Reshaping a minibinder one round at a time

The surface covered by this binder was a stretch of helices flanked by loops, offering exposed tryptophan, phenylalanine, histidine and methionine side chains among polar neighbors. It belonged to a formylmethanofuran dehydrogenase subunit E domain-containing protein from Eubacteriales. The 67-residue binder met it with two helices and a small sheet. All structures and binding outcomes here were computed, with no experiment behind them.

Target sequence: MGQFIRVKDRDTVLEISYEDMIKYHGRFNIGGVALAFKALELGFQRTVPPGEIPERNKISFVSALGESATGVVDAVEMATRAVSRGAMSTDMDFGRDVNAPSNPDGGKFYFEVTYDGKKIGLSVKAGLIPEEFTGLLTIAMSRHLNWEEMQRLQEVKEEIATLVMSKEAEELFDIHQL

Starting binder: MTEDELIQKFKQMIAYAASFNGKPLSYRAVVDGDTLYVLVFDKDGNLVEVLEYEKEKVLDFVRKQLQ

Here is the predicted structure of the unmutated complex.
């Protein structure tokens, strides 16, 4: 509680917290919610003119993790309505040439934030995504996870979210000038 | 959240993990007493796997993760 970003929706300034995004998404893909919050925070810091609050309808977002990363998709939609406005992409190809952690399906932990024509790429730093997370997903490629593995996968997502929210956004991402 | 809603969320968690396989599978949940069965079907509708869970453990787990 206490961390938030601001967007302007016409005449209204909205303070949108990480907890508000959780109210929208739930906790299923909580790691993605946390990452999206930090990506928006840093993306706004680097693309929005100093002293301005970003206009909600001028924000676009790319997630190279793909459609399955619904925590990212929901957090971005809640904060910016980019999905509803046709300004959100989940095309994994955006991450093809980026050095970033990968899920076994080829999805990359790489995001782009665009505000009013200014664009920045944000890749999650090496080592931040636990090997246990991707290991469980790799097992899931060959068979269904058993009860303990399902439980552990969800716990690891919670651990990722806690870690992400404990760090400054600059500790989480390598920045790509685009 | 009803028991059926909790079971549907659990199916989504299974489907999410399995999506990394790329196979077009579908799932049906069946409760029999204390056991939750998740029936796995291929694209042609053939039953290819039956997963078995203790129902109350699943329900308790899903409640905690969605709060």
């Amino acid at each position: 509680m206490g961390q938030f970003i601001r967007v302007k929706d016409r005449d209204t300034v909205l303070e949108i917290s990480y907890e508000d995004m959780i109210k929208y998404h739930g906790r299923f893909n909580i790691g993605g919610v946390a990452l999206a919050f930090k990506a928006l925070e840093l993306g706004f810091q680097r693309t929005v003119p100093p002293g301005e609050i970003p206009e909600r309808n001028k924000i676009s977002f790319v997630s190279a993790l793909g459609e399955s990363a619904t925590g990212v998709v929901d957090a971005v939609e809640m904060a910016t309505r980019a999905v509803s406005r046709g300004a959100m992409s989940t095309d994994m190809d955006f991450g093809r040439d980026v050095n970033a952690p990968s899920n076994p399906d080829g999805g990359k932990f790489y995001f782009e934030v665009t505000y009013d024509g200014k664009k920045i790429g944000l890749s999650v730093k090496a080592g931040l995504i636990p090997e246990e997370f991707t290991g469980l997903l790799t097992i899931a490629m060959s068979r269904h996870l058993n009860w303990e593995e399902m439980q552990r996968l969800q716990e690891v997502k919670e651990e990722i979210a806690t870690l992400v929210m404990s760090k400054e956004a600059e500790e989480l991402f390598d920045i790509h000038q685009l | 959240m009803t028991e059926d809603e909790l079971i549907q969320k659990f199916k989504q968690m299974i489907a999410y993990a399995a999506s990394f396989n790329g196979k077009p599978l579908s799932y049906r949940a069946v409760v029999d007493g204390d056991t939750l069965y998740v029936l796995v079907f291929d694209k042609d509708g053939n039953l290819v796997e039956v997963l078995e869970y203790e129902k109350e453990k699943v329900l308790d787990f899903v409640r905690k993760q969605l709060q």

Each round made one or more swaps in the parent sequence, meaning the best binder up to that point.

In round one, Phe20→Leu/Glu49→Lys was predicted to be highly detrimental to binding. In the parent, Phe20 on the first helix lay against the target's Asn103, Asp105 and Leu137, while Glu49 on the third strand hydrogen-bonded to its His144. The variant could not be placed reliably on the target. Losing the broad ring or reversing the charge might have been responsible, and both swaps were dropped.

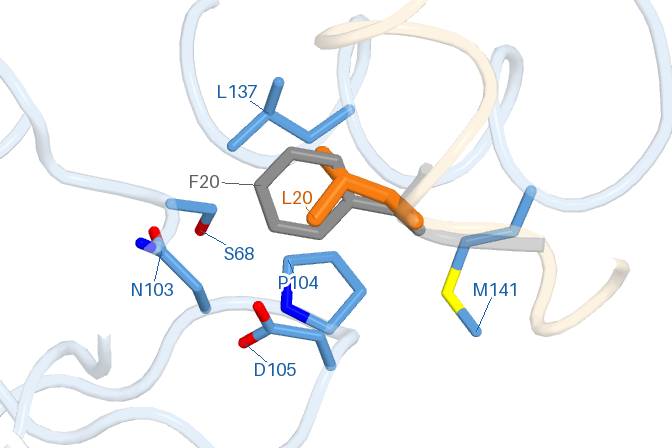
Phe20→Leu near target Asn103, Asp105 and Leu137, with the old side chain gray, the new one orange and target residues blue. In every panel, a dashed line is a polar contact in that particular model; the text counts only contacts that most of the models share.

With Met13→Gln in round two, the modelled binder appeared to bind more tightly. This first-helix position stayed against the target's Phe28 but let go of its Gln154, and contact with target Met150 passed from the binder's Ile14 to its Phe61. Those shifts did not readily explain the gain. Gln13 was kept.

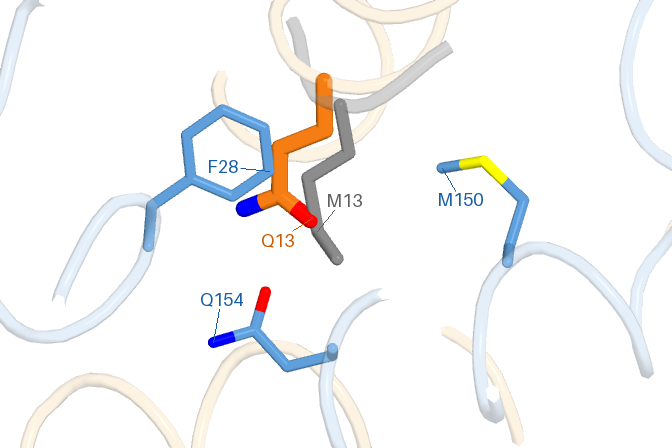
Met13→Gln with target Phe28, Met150 and Gln154.

Predicted binding after Glu54→Pro, in round three, improved greatly. The glutamate, on the third strand, had made no lasting contact, whereas proline rested against the target's Trp147. Next door, binder Tyr53 gained a hydrogen bond to the backbone of target Leu145 and a contact with Asn146, and binder Phe10 reached target Met150. Proline rings sit well on aromatic faces, and this one may also have steadied the strand. It joined the parent sequence.

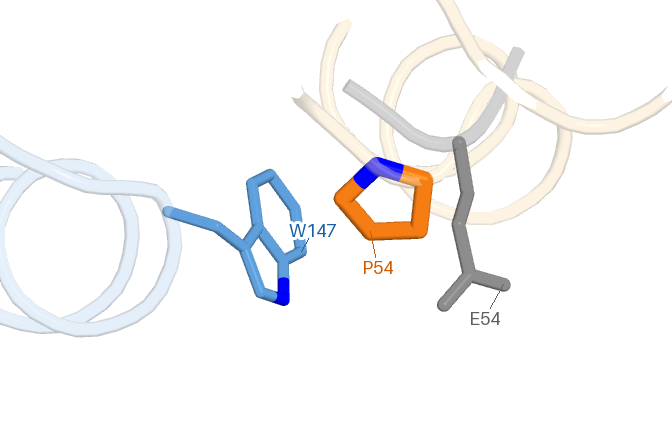
Glu54→Pro beside target Trp147.

With Ile14→Val/Lys57→Pro, round four's binder was predicted to rank above the parent. Both positions kept their partners, 14 against the target's Met150 and 57, on the second helix, against its Trp147. Binder Tyr16 added a hydrogen bond to target Asn29. A rigid proline may have suited the tryptophan better than a flexible lysine, though neither swap was tested alone. Both were carried forward.

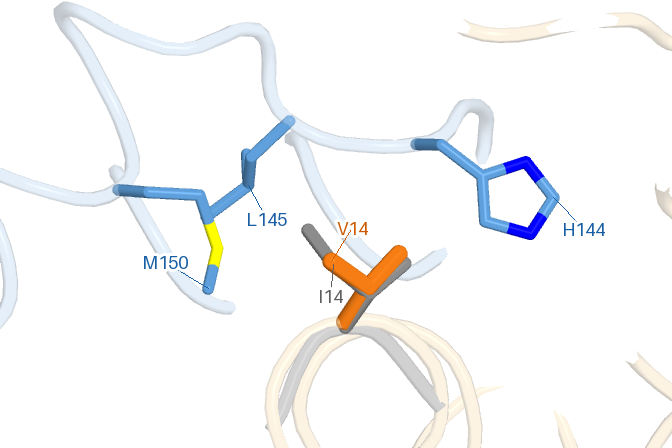
Ile14→Val with target His144, Leu145 and Met150.

Round five tried Val14→Ile/Phe20→Tyr/Pro54→Ala, and computed affinity decreased. Tyr20 held the target's Asp105 and Leu137 and added Asn103, but Ile14 only grazed Met150, and Ala54 lost Trp147. The binder's Phe10 left target Met150, and its Tyr16 and Tyr53 lost hydrogen bonds to the target backbone. Much of round three's gain in contacts had been undone, making the missing proline a plausible culprit. The parent stayed.

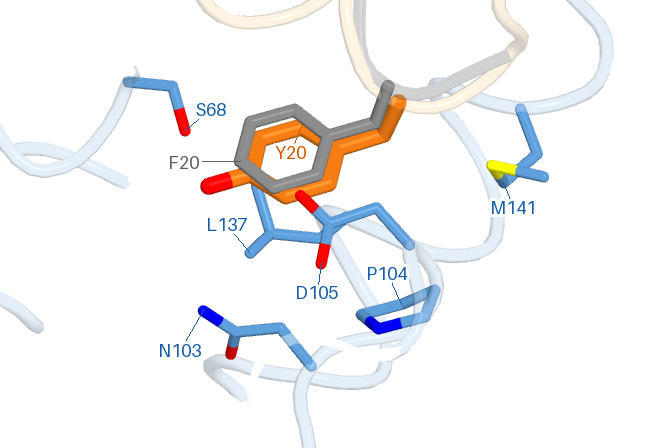
Phe20→Tyr among target Asn103, Asp105 and Leu137.

In round six, the predicted effect of Gln65→Leu on binding was detrimental. Near the end of the second helix, leucine preserved a backbone-to-backbone hydrogen bond with the target's Arg27 and a contact with Gln154, and it added packing against Arg27 and Phe28. That phenylalanine also gained the binder's Leu66 but lost its Tyr16, a trade that may have been unfavorable in this parent. The swap was set aside.

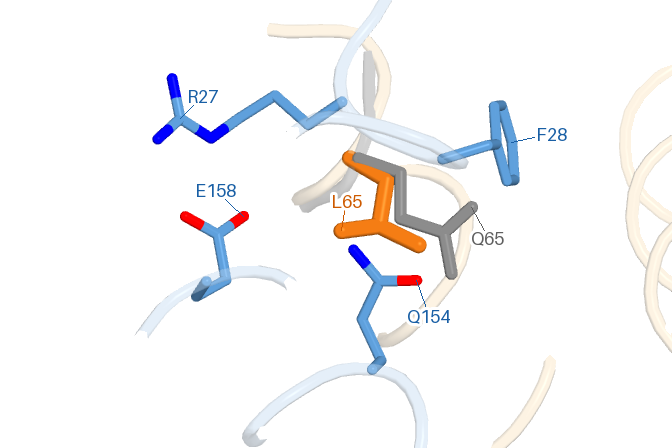
Gln65→Leu with target Arg27, Phe28 and Gln154.

Round seven's Asn21→Ser was likely neutral for predicted binding. Asparagine, on the first helix, had touched the target's Met141 and hydrogen-bonded to its backbone. Serine kept only the packing, suggesting that the bond was worth little, perhaps because water could replace it. The parent was unchanged.

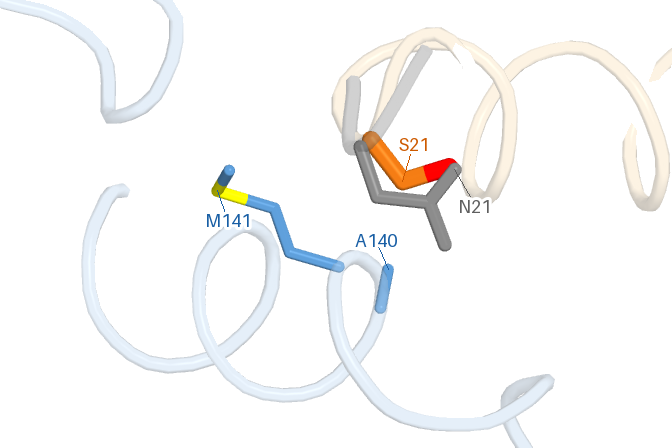
Asn21→Ser beside target Ala140 and Met141.

With Lys11→Val/Tyr16→Ile/Glu49→Asp/Gln65→Leu in round eight, the binder was expected to bind more tightly. Position 11 had no stable target contact either way, and the shorter Asp49 only brushed the target's His144. Ile16 stayed on target Ser68 but gave up the tyrosine's hydrogen bonds and its contact with Phe28. Leu65 again covered that phenylalanine, now joined by the binder's Lys9, Val62 and Leu66. Leucine may have fitted better once Tyr16 was gone, but no single swap could be credited. All four were kept.

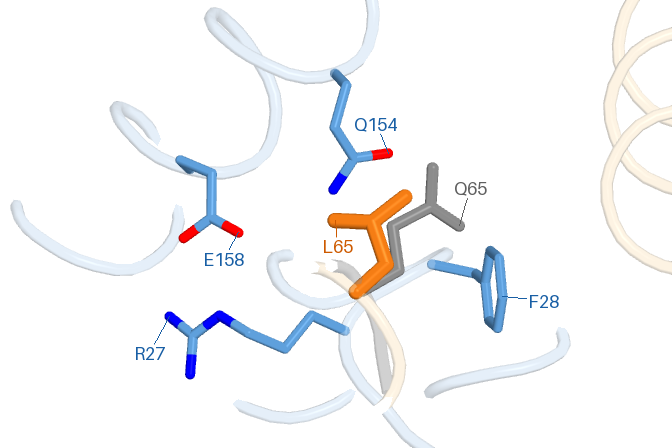
Gln65→Leu with target Arg27, Phe28, Gln154 and Glu158.

Modelled binding after Asp60→Asn, in round nine, remained comparable. Neither side chain at this second-helix position engaged the target, so removing the charge presumably mattered little. Asp60 stayed.

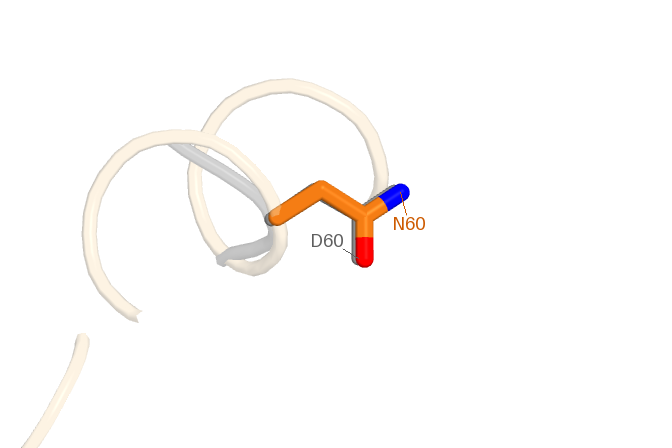
Asp60→Asn, with no target residue close enough to draw.

With Ala17→Val/Ala18→Gly/Asn21→Ser in round ten, the binder was predicted to rank above the parent. Ala17 had only skimmed the target, while valine nestled against its Leu145, Met150 and Leu153. Gly18 largely withdrew from target His144, and Ser21 again kept Met141 without the hydrogen bond. Binder Phe20 gained target Ala140, although Val14 left Met150, and Lys9 and Val62 left Phe28. Since serine alone had looked neutral, better filling of the greasy hollow by valine was a reasonable, unproven explanation. All three entered the parent.

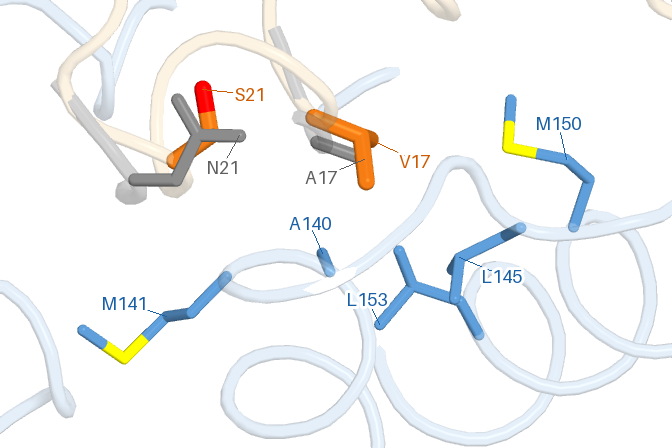
Ala17→Val and Asn21→Ser with target Met141, Leu145, Met150 and Leu153.

Round eleven made Leu65→Ser, and computed affinity roughly matched the parent's. Serine retained the backbone bond to the target's Arg27 and touched Phe28, but no longer packed against Arg27 or Gln154. The binder's Phe61 and Val62 took over from Leu66 on Phe28, perhaps compensating. Leu65 remained.

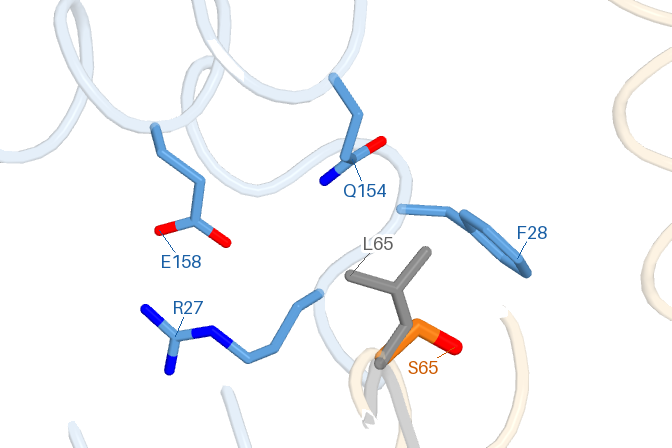
Leu65→Ser with target Arg27, Phe28 and Gln154.

The predicted effect of Val58→Trp, in round twelve, was severely detrimental. Both side chains touched the target's Trp147 from the second helix, but the bulky newcomer seemed to crowd the site. Binder Phe10 moved from Trp147 to Phe28, Tyr53 lost target Asn146, and Phe20 lost target Ser68. New contacts, including a hydrogen bond from binder Gln13 to target Asn29, apparently did not make up for it. Valine stayed.

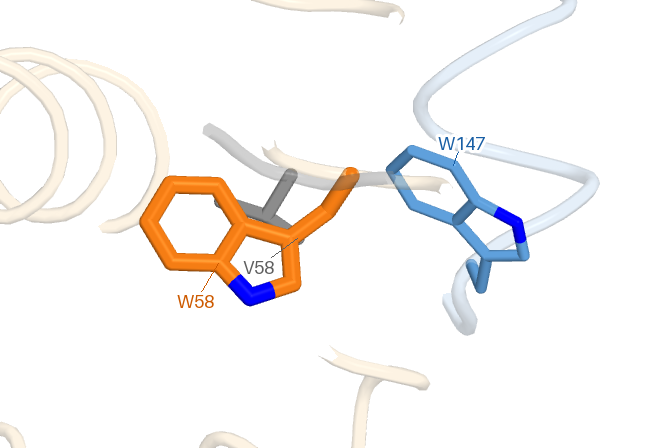
Val58→Trp against target Trp147.

In round thirteen, Phe10→Ser/Leu65→Tyr was expected to harm binding badly. Phe10, on the first helix, had bridged the target's Trp147 and Met150, and serine held neither. Tyr65 kept leucine's packing partners but lost the backbone bond to target Arg27. Other first-helix contacts reshuffled, with Gln13 leaving target Phe28 and Val17 leaving Leu145. Either the lost hydrophobic bridge or the broken bond could have contributed, and neither swap was kept.

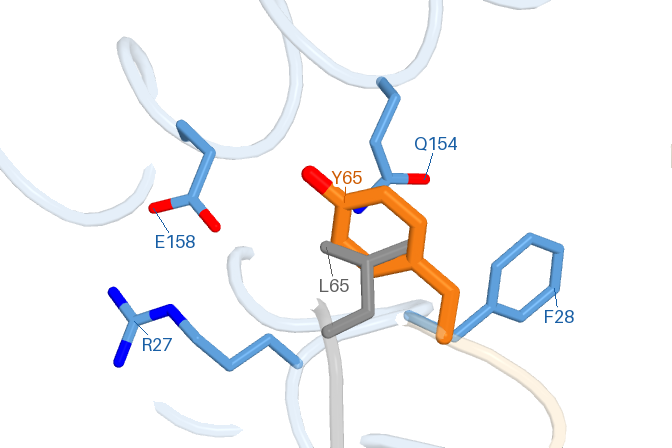
Leu65→Tyr with target Arg27, Phe28 and Gln154.

With Leu51→Tyr/Phe61→Tyr in round fourteen, the modelled binder appeared to bind less tightly. Tyr51, on the third strand, still touched the target's His144 and added a hydrogen bond to its backbone, while Tyr61 kept Trp147, Gln151 and Gln154. However, binder Val17 lost target Met150 and Ser21 lost Met141, hinting that the larger side chains had nudged the first helix away. The parent stood.

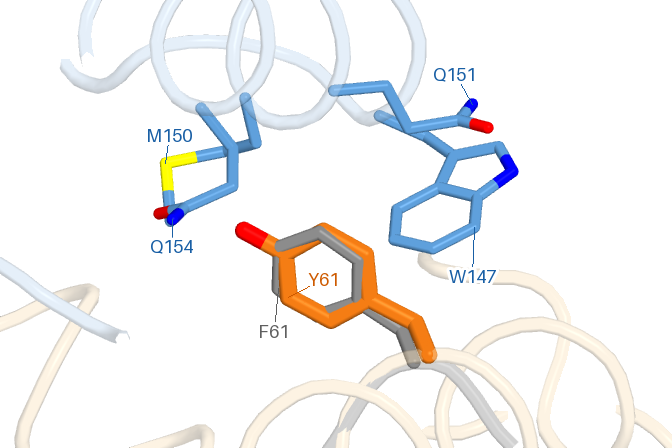
Phe61→Tyr with target Trp147, Gln151 and Gln154.

Predicted binding after Asp44→Asn/Leu51→Ile, in round fifteen, remained comparable. Position 44 sat in a loop without a steady target partner, and isoleucine leaned on the target's His144 as leucine had, consistent with their similar size and chemistry. Neither was adopted.

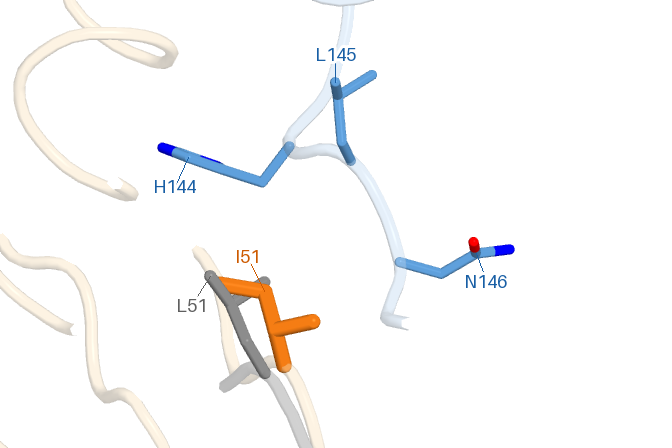
Leu51→Ile near target His144, Leu145 and Asn146.

The best design overall was round ten's, with a confidently modelled interface and predicted binding far better than the starting binder's.

Final binder: MTEDELIQKFVQQVAIVGSFSGKPLSYRAVVDGDTLYVLVFDKDGNLVDVLEYPKEPVLDFVRKLLQ

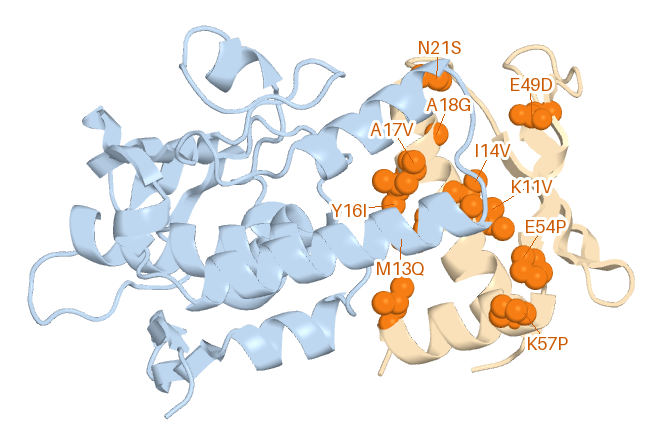
The whole final complex, with the target pale blue, the binder pale orange and side chains that differ from the start as orange spheres.

The predictions favored enclosing the target's Trp147 with a mix of aromatic and compact hydrophobic binder side chains: Phe10, Tyr53, Pro54, Pro57, Val58 and Phe61. Proline at 54 had the clearest individual support. The best design also set Val17 into the target's Leu145, Met150 and Leu153 patch, spread Phe20 between its Asp105 and Leu137, and met its His144 with packing from Val40 and Leu51 and hydrogen bonds from Tyr27 and Asp49.

Around the target's Phe28, the predictions preferred glutamine to methionine at binder position 13 and accepted leucine or serine at 65, both with the backbone bond to target Arg27 intact. Binder positions 21, 44 and 60 tolerated conservative polar swaps. The computed results argued most directly against bulk at 58. Less certainly, since these came in combinations, they discouraged replacing Phe10, Phe20 or Pro54, putting lysine at 49, and placing tyrosine at 51, 61 or 65.